The target is an RNA-binding S4 domain-containing protein from a Rhodobiaceae bacterium.

Target sequence: MLTTTDALAETISAQRVDLWLWHARFAPTRTRASAFVREGRVRINKVKAKRASALVRIGDVITFASPRDVRVIRVEAISDRRLGAPAAAELYTEVGESIPQHN

Starting nanobody, numbered sequentially along the chain: QVQLQESGGGLVQAGGSLRLSCAASGRNFIIQAMAWFRQTPGKEREFVAAIQWIDNSPLYADSVKGRLTISRGNAKNTVSLQMNVLKPDDTAVYYCAAVAAKGKRLRIYWGQGTQVTVSS

This is the structural model for those sequences.
């Protein structure tokens, strides 16, 4: 018999990282989100995502590199659609922000 | 605050059917999953069925496979439980549960329950 917590934990699914980035507004389009992954700008739990279809789950830490900074975010929720800016901010928490030294 | 409201419970003859519904309401929350549990007096709350929100993947307790079907309802943030071929052993209070993100925190919310009584 599953406990209440165990049963509910098993019901939370994964989502493709390109979709998640687009839904959370880290990219302006899904195509651009996919490109960010293929360009090597995305790590999931410190491991470079090799495919845009790599999966993320609640609790995963995504490192997203842009030309100006690196953002480290924890996935707090997964949406079935792209959200407006206030709601999109609810999908993640900024974790230990770091801006890499430019060398 | 997220509130859950169950409906559709009642009295039914053995072999009959019922459809339970549950709607989640509130501000600024994102459903991750919804589920049904049931409880009879003197026993612990028992898992019945759950559905993952983004892909609609169901999960069922072994005791109810083939007779009960969980699905997202037509209305926003709604889940349904279609209950067929009901047996007296299905008599219980049925609770809706939701795993939802609110304020960047993932929490479990519970409904007040709806009674299902199956008579022989």
């Amino acid at each position: 018999m599953l406990t209440t917590t165990d049963a509910l934990a098993e019901t939370i699914s994964a989502q493709r990282v390109d979709l998640w980035l687009w839904h959370a507004r880290f990219a302006p389009t899904r195509t651009r989100a996919s490109a960010f992954v293929r360009e090597g700008r995305v790590r999931i739990n410190k491991v470079k995502a090799k495919r845009a279809s790599a999966l993320v789950r609640i609790g995963d830490v995504i490192t997203f590199a842009s030309p100006r900074d690196v953002r480290v975010i924890r996935v707090e929720a997964i949406s079935d659609r792209r959200l407006g800016a206030p709601a999109a901010a609810e999908l993640y928490t900024e974790v230990g922000e770091s801006i890499p030294q430019h060398n | 605050q997220v509130q859950l409201q169950e409906s559709g419970g009642g009295l039914v003859q053995a072999g009959g059917s019922l459809r339970l519904s549950c709607a989640a309401s509130g501000r600024n929350f994102i459903i991750q999953a919804m589920a049904w549990f049931r409880q009879t007096p003197g026993k612990e709350r028992e898992f019945v069925a759950a559905i993952q929100w983004i892909d609609n993947s169901p999960l069922y307790a072994d005791s109810v496979k083939g007779r009960l079907t969980i699905s997202r309802g037509n209305a926003k943030n709604t889940v349904s439980l279609q209950m067929n071929v009901l047996k007296p052993d299905d008599t219980a209070v049925y609770y809706c549960a939701a795993v939802a993100a609110k304020g960047k925190r993932l929490r479990i919310y519970w409904g007040q329950g709806t009674q299902v009584t199956v008579s022989s």

All structures and binding effects here are computational predictions, with no experimental measurement behind them.

In the first step, A35→G/K104→R is predicted to impair binding. In the starting binder, A35 of CDR1 grazes target L8, while K104 of CDR3 lies against target E90 and hydrogen-bonds to the backbone of target A89 and Y92. Arginine keeps the charge but changes the geometry of the donors, and glycine may loosen the fold. The variant cannot be placed reliably on the target, so the cause is uncertain. The starting design remains the running best.

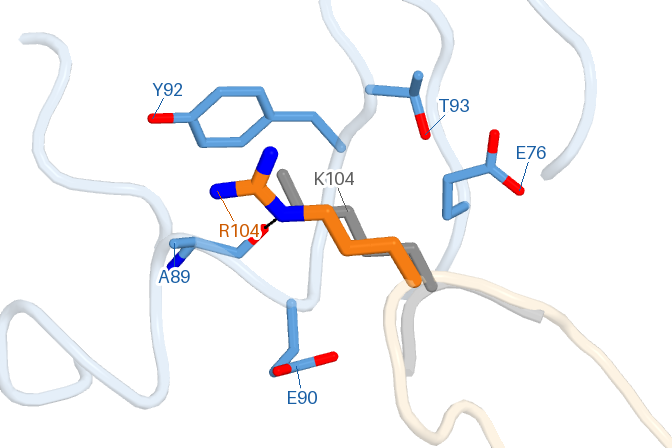
K104→R beside target E76, A89, E90, Y92 and T93, with the old side chain gray, the new one orange and target residues blue. These views use one predicted model apiece and draw its polar contacts as dashes; a bond that most other predictions lack is treated as absent in the text.

Introduced into the running best, Q52→Y/K104→N produces a large predicted loss in binding. Binder Q52, in CDR2, touches target T11 and hydrogen-bonds to target S13. Tyrosine may be too bulky there, and asparagine lacks the reach and charge of lysine. The modelled complex is again too uncertain to test either idea, and both swaps are dropped.

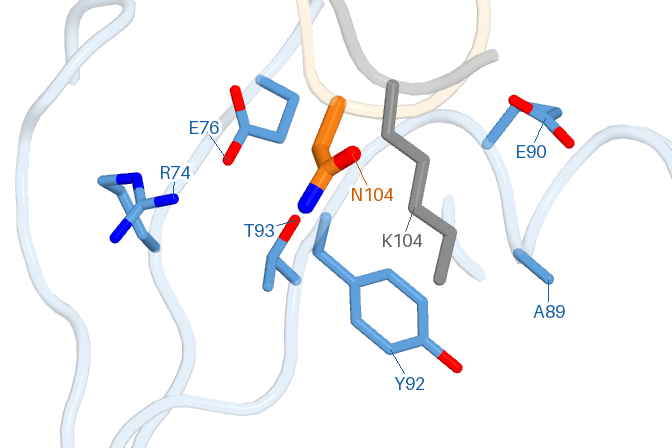
K104→N, with the variant laid onto the earlier design's pose, near target E76, A89, E90 and Y92.

Bearing A33→L, the binder is predicted to bind more strongly. The CDR1 alanine only skims target T11, whereas leucine reaches target L8, on a helix, and I12, in the loop just beyond it. Binder Q52 also shifts its packing from target T11 to I12. The larger nonpolar side chain probably fills spare room over this hydrophobic patch, and L33 joins the running best.

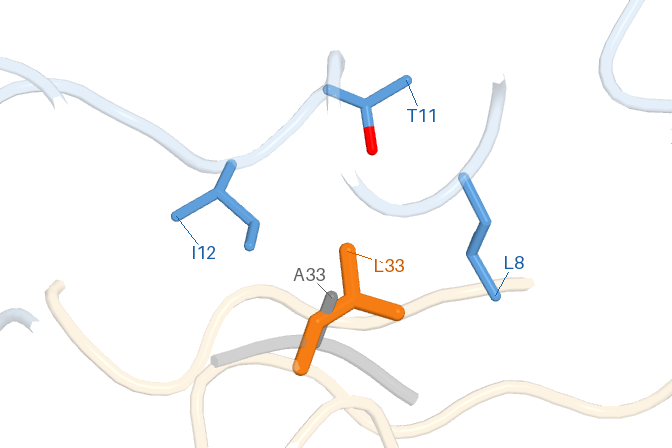
A33→L with target L8, T11 and I12.

The Q52→N variant loses predicted affinity. In the running best, glutamine hydrogen-bonds to the backbone of target T11 and S13 and to the S13 side chain, while resting on I12. Asparagine offers the same amide on a stalk one carbon shorter, and gives up both the S13 backbone bond and the I12 contact. Reach appears to matter, and Q52 stays.

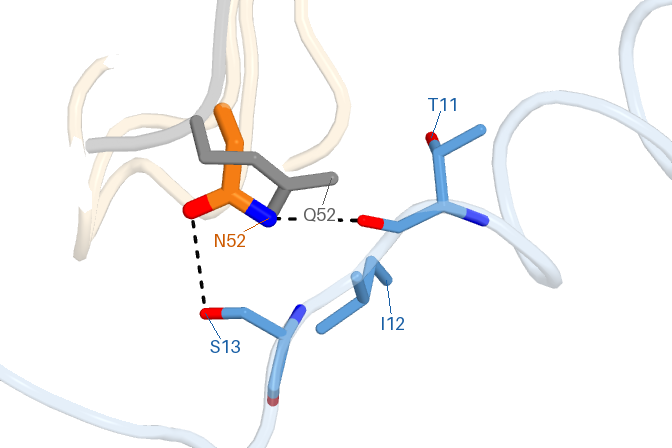
Q52→N with target T11, I12 and S13.

Swapped into the running best, A101→L/K104→L greatly impairs predicted binding. In CDR3, A101 sits at the fringe of target E76, A77 and E90, and K104 lies against E90. Two leucines add nonpolar bulk and remove a positive charge beside these glutamates, plausibly a poor match. No dependable binding geometry emerges to separate their effects, and neither is kept.

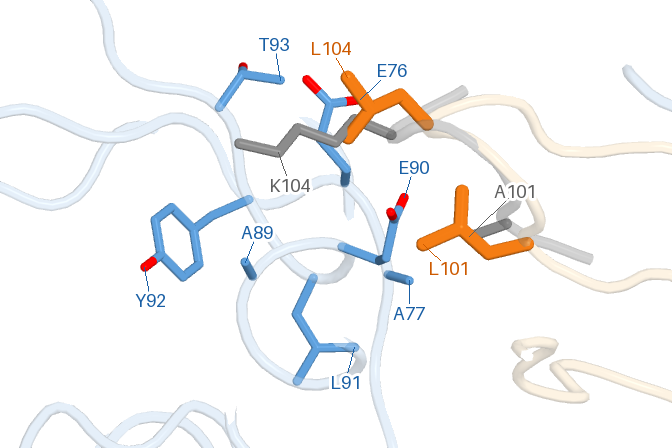
A101→L/K104→L among target E76, A77, E90 and Y92.

The next step, D55→N/K104→Y, produces a predicted loss in binding. Binder position 55, in CDR2, makes only glancing contact with target S13 as either residue. Tyrosine at 104 leans on target E90 and T93, but the hydrogen bond from that position's backbone to E90 disappears. This loss and the missing charge may explain the result, though the swaps are not tested apart. Both are discarded.

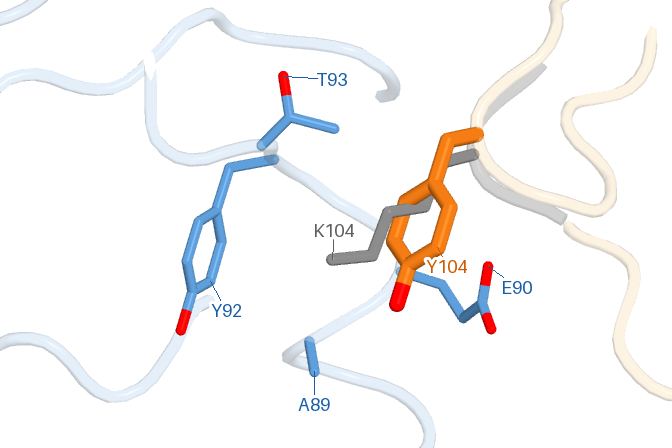
K104→Y with target A89, E90, Y92 and T93.

With L106→T, the binder is expected to bind less strongly. This CDR3 leucine covers target I58, and threonine trades that contact for a hydrogen bond to the backbone of target E76. The new bond, which must compete with water, apparently does not repay the lost hydrophobic burial. L106 stays.

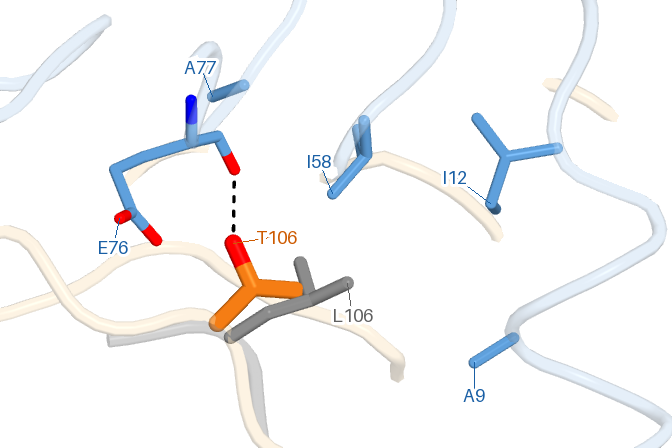
L106→T near target I12, I58 and E76.

The A101→V/I108→F variant gains predicted affinity. Both positions lie in CDR3. Valine settles against target A77, which alanine hardly reached, and phenylalanine takes over isoleucine's contact with target T5, offering the helix a broader face. Elsewhere, binder D55 gains a hydrogen bond to target S13 and binder K104 meets target Y92, while a few other contacts lapse. Either swap could supply the gain, and both are carried forward.

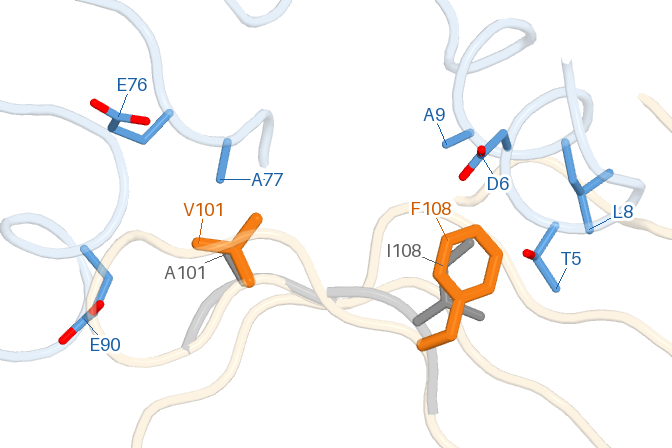
A101→V/I108→F with target T5, L8, E76 and A77.

Swapped into the running best, D55→N/V99→W boosts predicted binding. Binder position 55 hydrogen-bonds to target S13 both before and after. The visible change is in CDR3, where valine only brushes target I12 but tryptophan spreads across T5, L8, A9 and I12 and hydrogen-bonds to the T5 backbone. A broad ring with its own donor suits a largely nonpolar helix surface. It is the likelier source of the gain, although the step does not isolate it, and both swaps are kept.

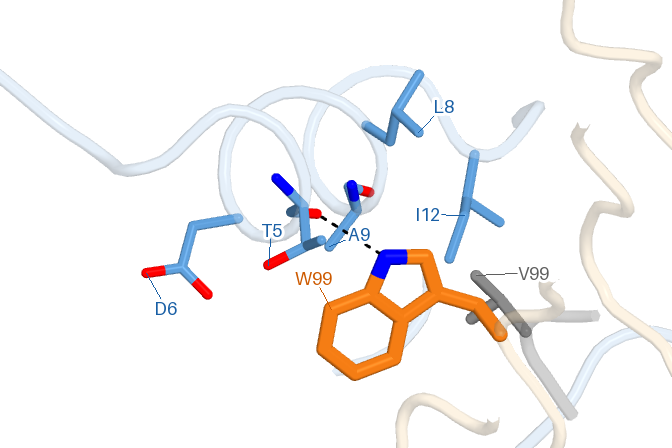
V99→W with target T5, L8, A9 and I12.

Introducing Q52→N/N55→D produces a large loss in computed binding. Binder Q52 now hydrogen-bonds to both the backbone and side chains of target T11 and S13, and asparagine retains only a bond to S13. Nearby, binder I54 loses touch with target S13 and D80. The restored aspartate still bonds to target S13, so the contacts point mainly to position 52, without ruling out a cost from the added charge. The running best is unchanged.

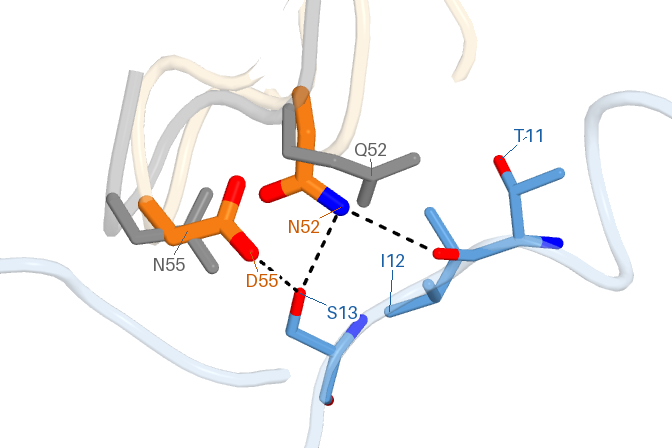
Q52→N/N55→D with target T11, I12 and S13.

Bearing A35→I, the binder is predicted to bind much less strongly. Isoleucine does make fuller contact with target L8 than alanine does, but binder Q52 loses its contact with target I12 and its bond to the S13 backbone. The branched side chain may crowd an already filled area and disturb more valuable interactions. A35 is retained.

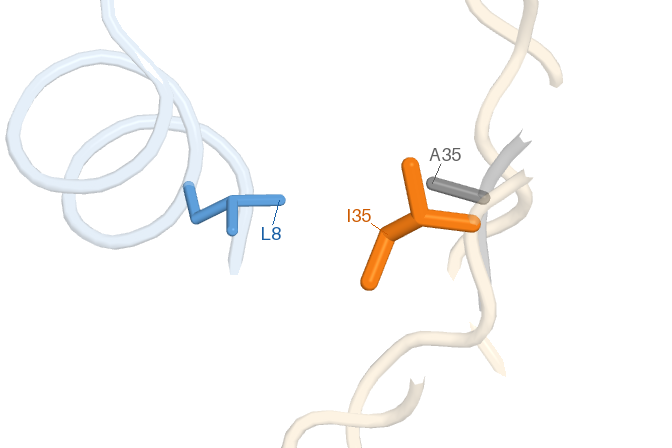
A35→I beside target L8.

The Q52→N/R107→S variant suffers a large drop in predicted affinity. Asparagine keeps a bond to the target T11 backbone but merely touches S13, and binder I54 again parts from target S13 and D80. Binder position 107, in CDR3, has no persistent contact with the target as arginine or serine, so the contacts cannot explain any share it has in the loss. Neither swap is adopted.

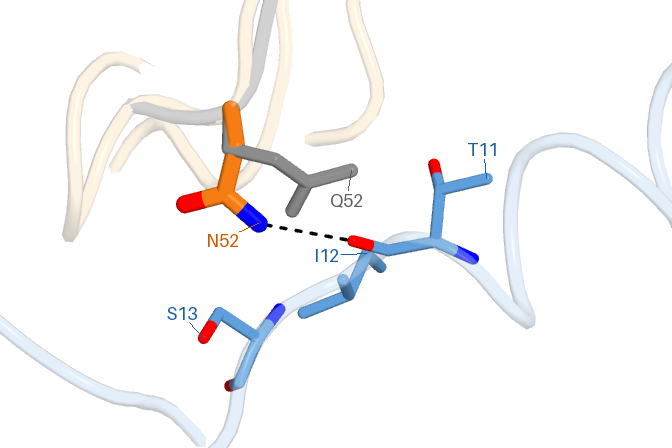
Q52→N, from the pair Q52→N/R107→S, with target T11, I12 and S13.

In the next step, Q52→N/R105→K impairs predicted binding. Of glutamine's network, only the bond to the target T11 backbone survives, and binder I54 slips from target D80 toward S79. Binder position 105, in CDR3, makes no lasting contact in either form. The shortened amide is again the probable cause, and the pair is set aside.

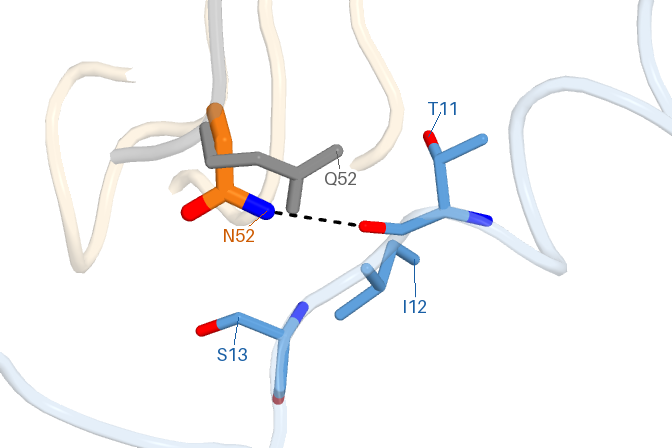
Q52→N, from the pair Q52→N/R105→K, with target T11, I12 and S13.

Introduced alone, Q52→S produces a large predicted loss in binding. Serine touches target T11 but makes none of glutamine's hydrogen bonds, and binder framework residues F37 and F47 lose contact with target L8 and T4, respectively. As with asparagine, being polar seems insufficient when the side chain is too short. Q52 remains.

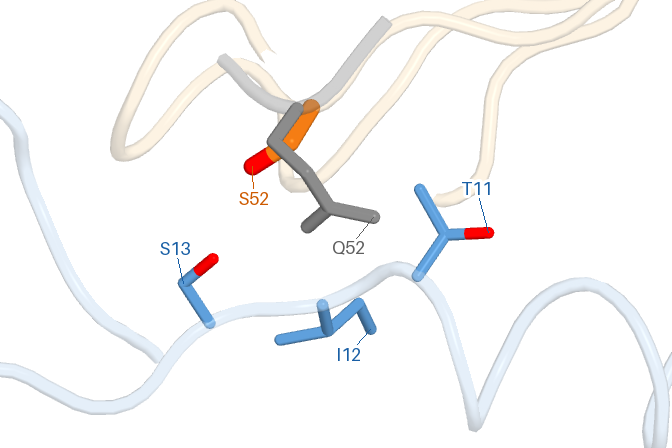
Q52→S with target T11, I12 and S13.

Bearing R105→K, the binder is predicted to bind with about the same strength. Neither side chain engages the target consistently, and the positive charge is conserved. This supports assigning the earlier loss with Q52→N/R105→K to position 52. The running best keeps R105.

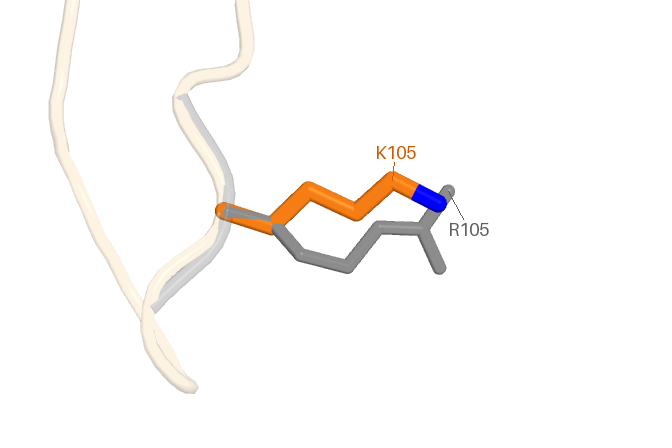
R105→K, with no target residue close enough to be drawn.

The I54→V/L106→I variant loses much of its predicted affinity. Binder I54, in CDR2, spans target S13, Q15, I78 and D80, whereas the smaller valine reaches only I78. Binder L106 lies against target I12 and I58, but isoleucine, branching nearer the backbone, scarcely reaches I58. Binder W99 also loses its hold on target T5 and L8. Both swaps look conservative, yet both thin the interface, and their shares cannot be separated. Neither is kept.

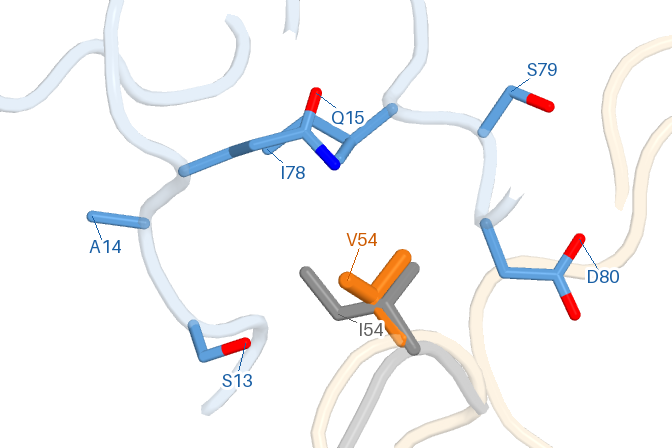
I54→V, from the pair I54→V/L106→I, with target S13, Q15, I78 and D80.

The best design overall carries A33→L/D55→N/V99→W/A101→V/I108→F. It is predicted to bind far better than the starting design, with a confidently modelled interface.

Final sequence: QVQLQESGGGLVQAGGSLRLSCAASGRNFIIQLMAWFRQTPGKEREFVAAIQWINNSPLYADSVKGRLTISRGNAKNTVSLQMNVLKPDDTAVYYCAAWAVKGKRLRFYWGQGTQVTVSS

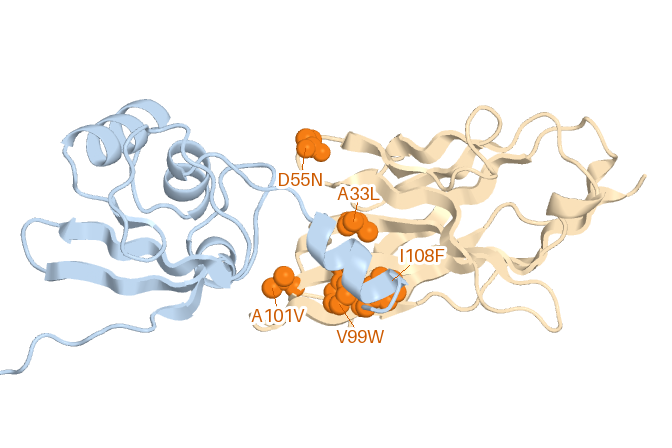
The final complex, with the target pale blue, the binder pale orange and side chains that differ from the start as orange spheres.

The predictions favor a binder that covers the target's T4, T5, L8, A9 and I12 with large nonpolar side chains. Binder L33 has the most direct support, while W99 and F108 each arrive with a partner swap, and framework F37, F47 and W110 complete the cover. Around the target's loops, the favored side chains are leucine at binder position 106 against target I12 and I58, isoleucine at 54 across target S13, Q15, I78 and D80, and valine at 101 against target E76 and A77.

The favored polar contacts depend on reach. Binder position 52 calls for glutamine to bond with target T11 and S13. Lysine at 104 reaches the backbone of target A89 and Y92, and every variant replacing it fares worse, though always alongside another swap. Binder Q32 bonds to the target I78 backbone and binder R72 forms a salt bridge with target D80, but neither is varied.

The predictions argue against shortening binder position 52, adding branched bulk at 35, exchanging the leucine at 106 for threonine, or combining valine at 54 with isoleucine at 106. A new contact appears to help only when it leaves the more valuable existing ones intact.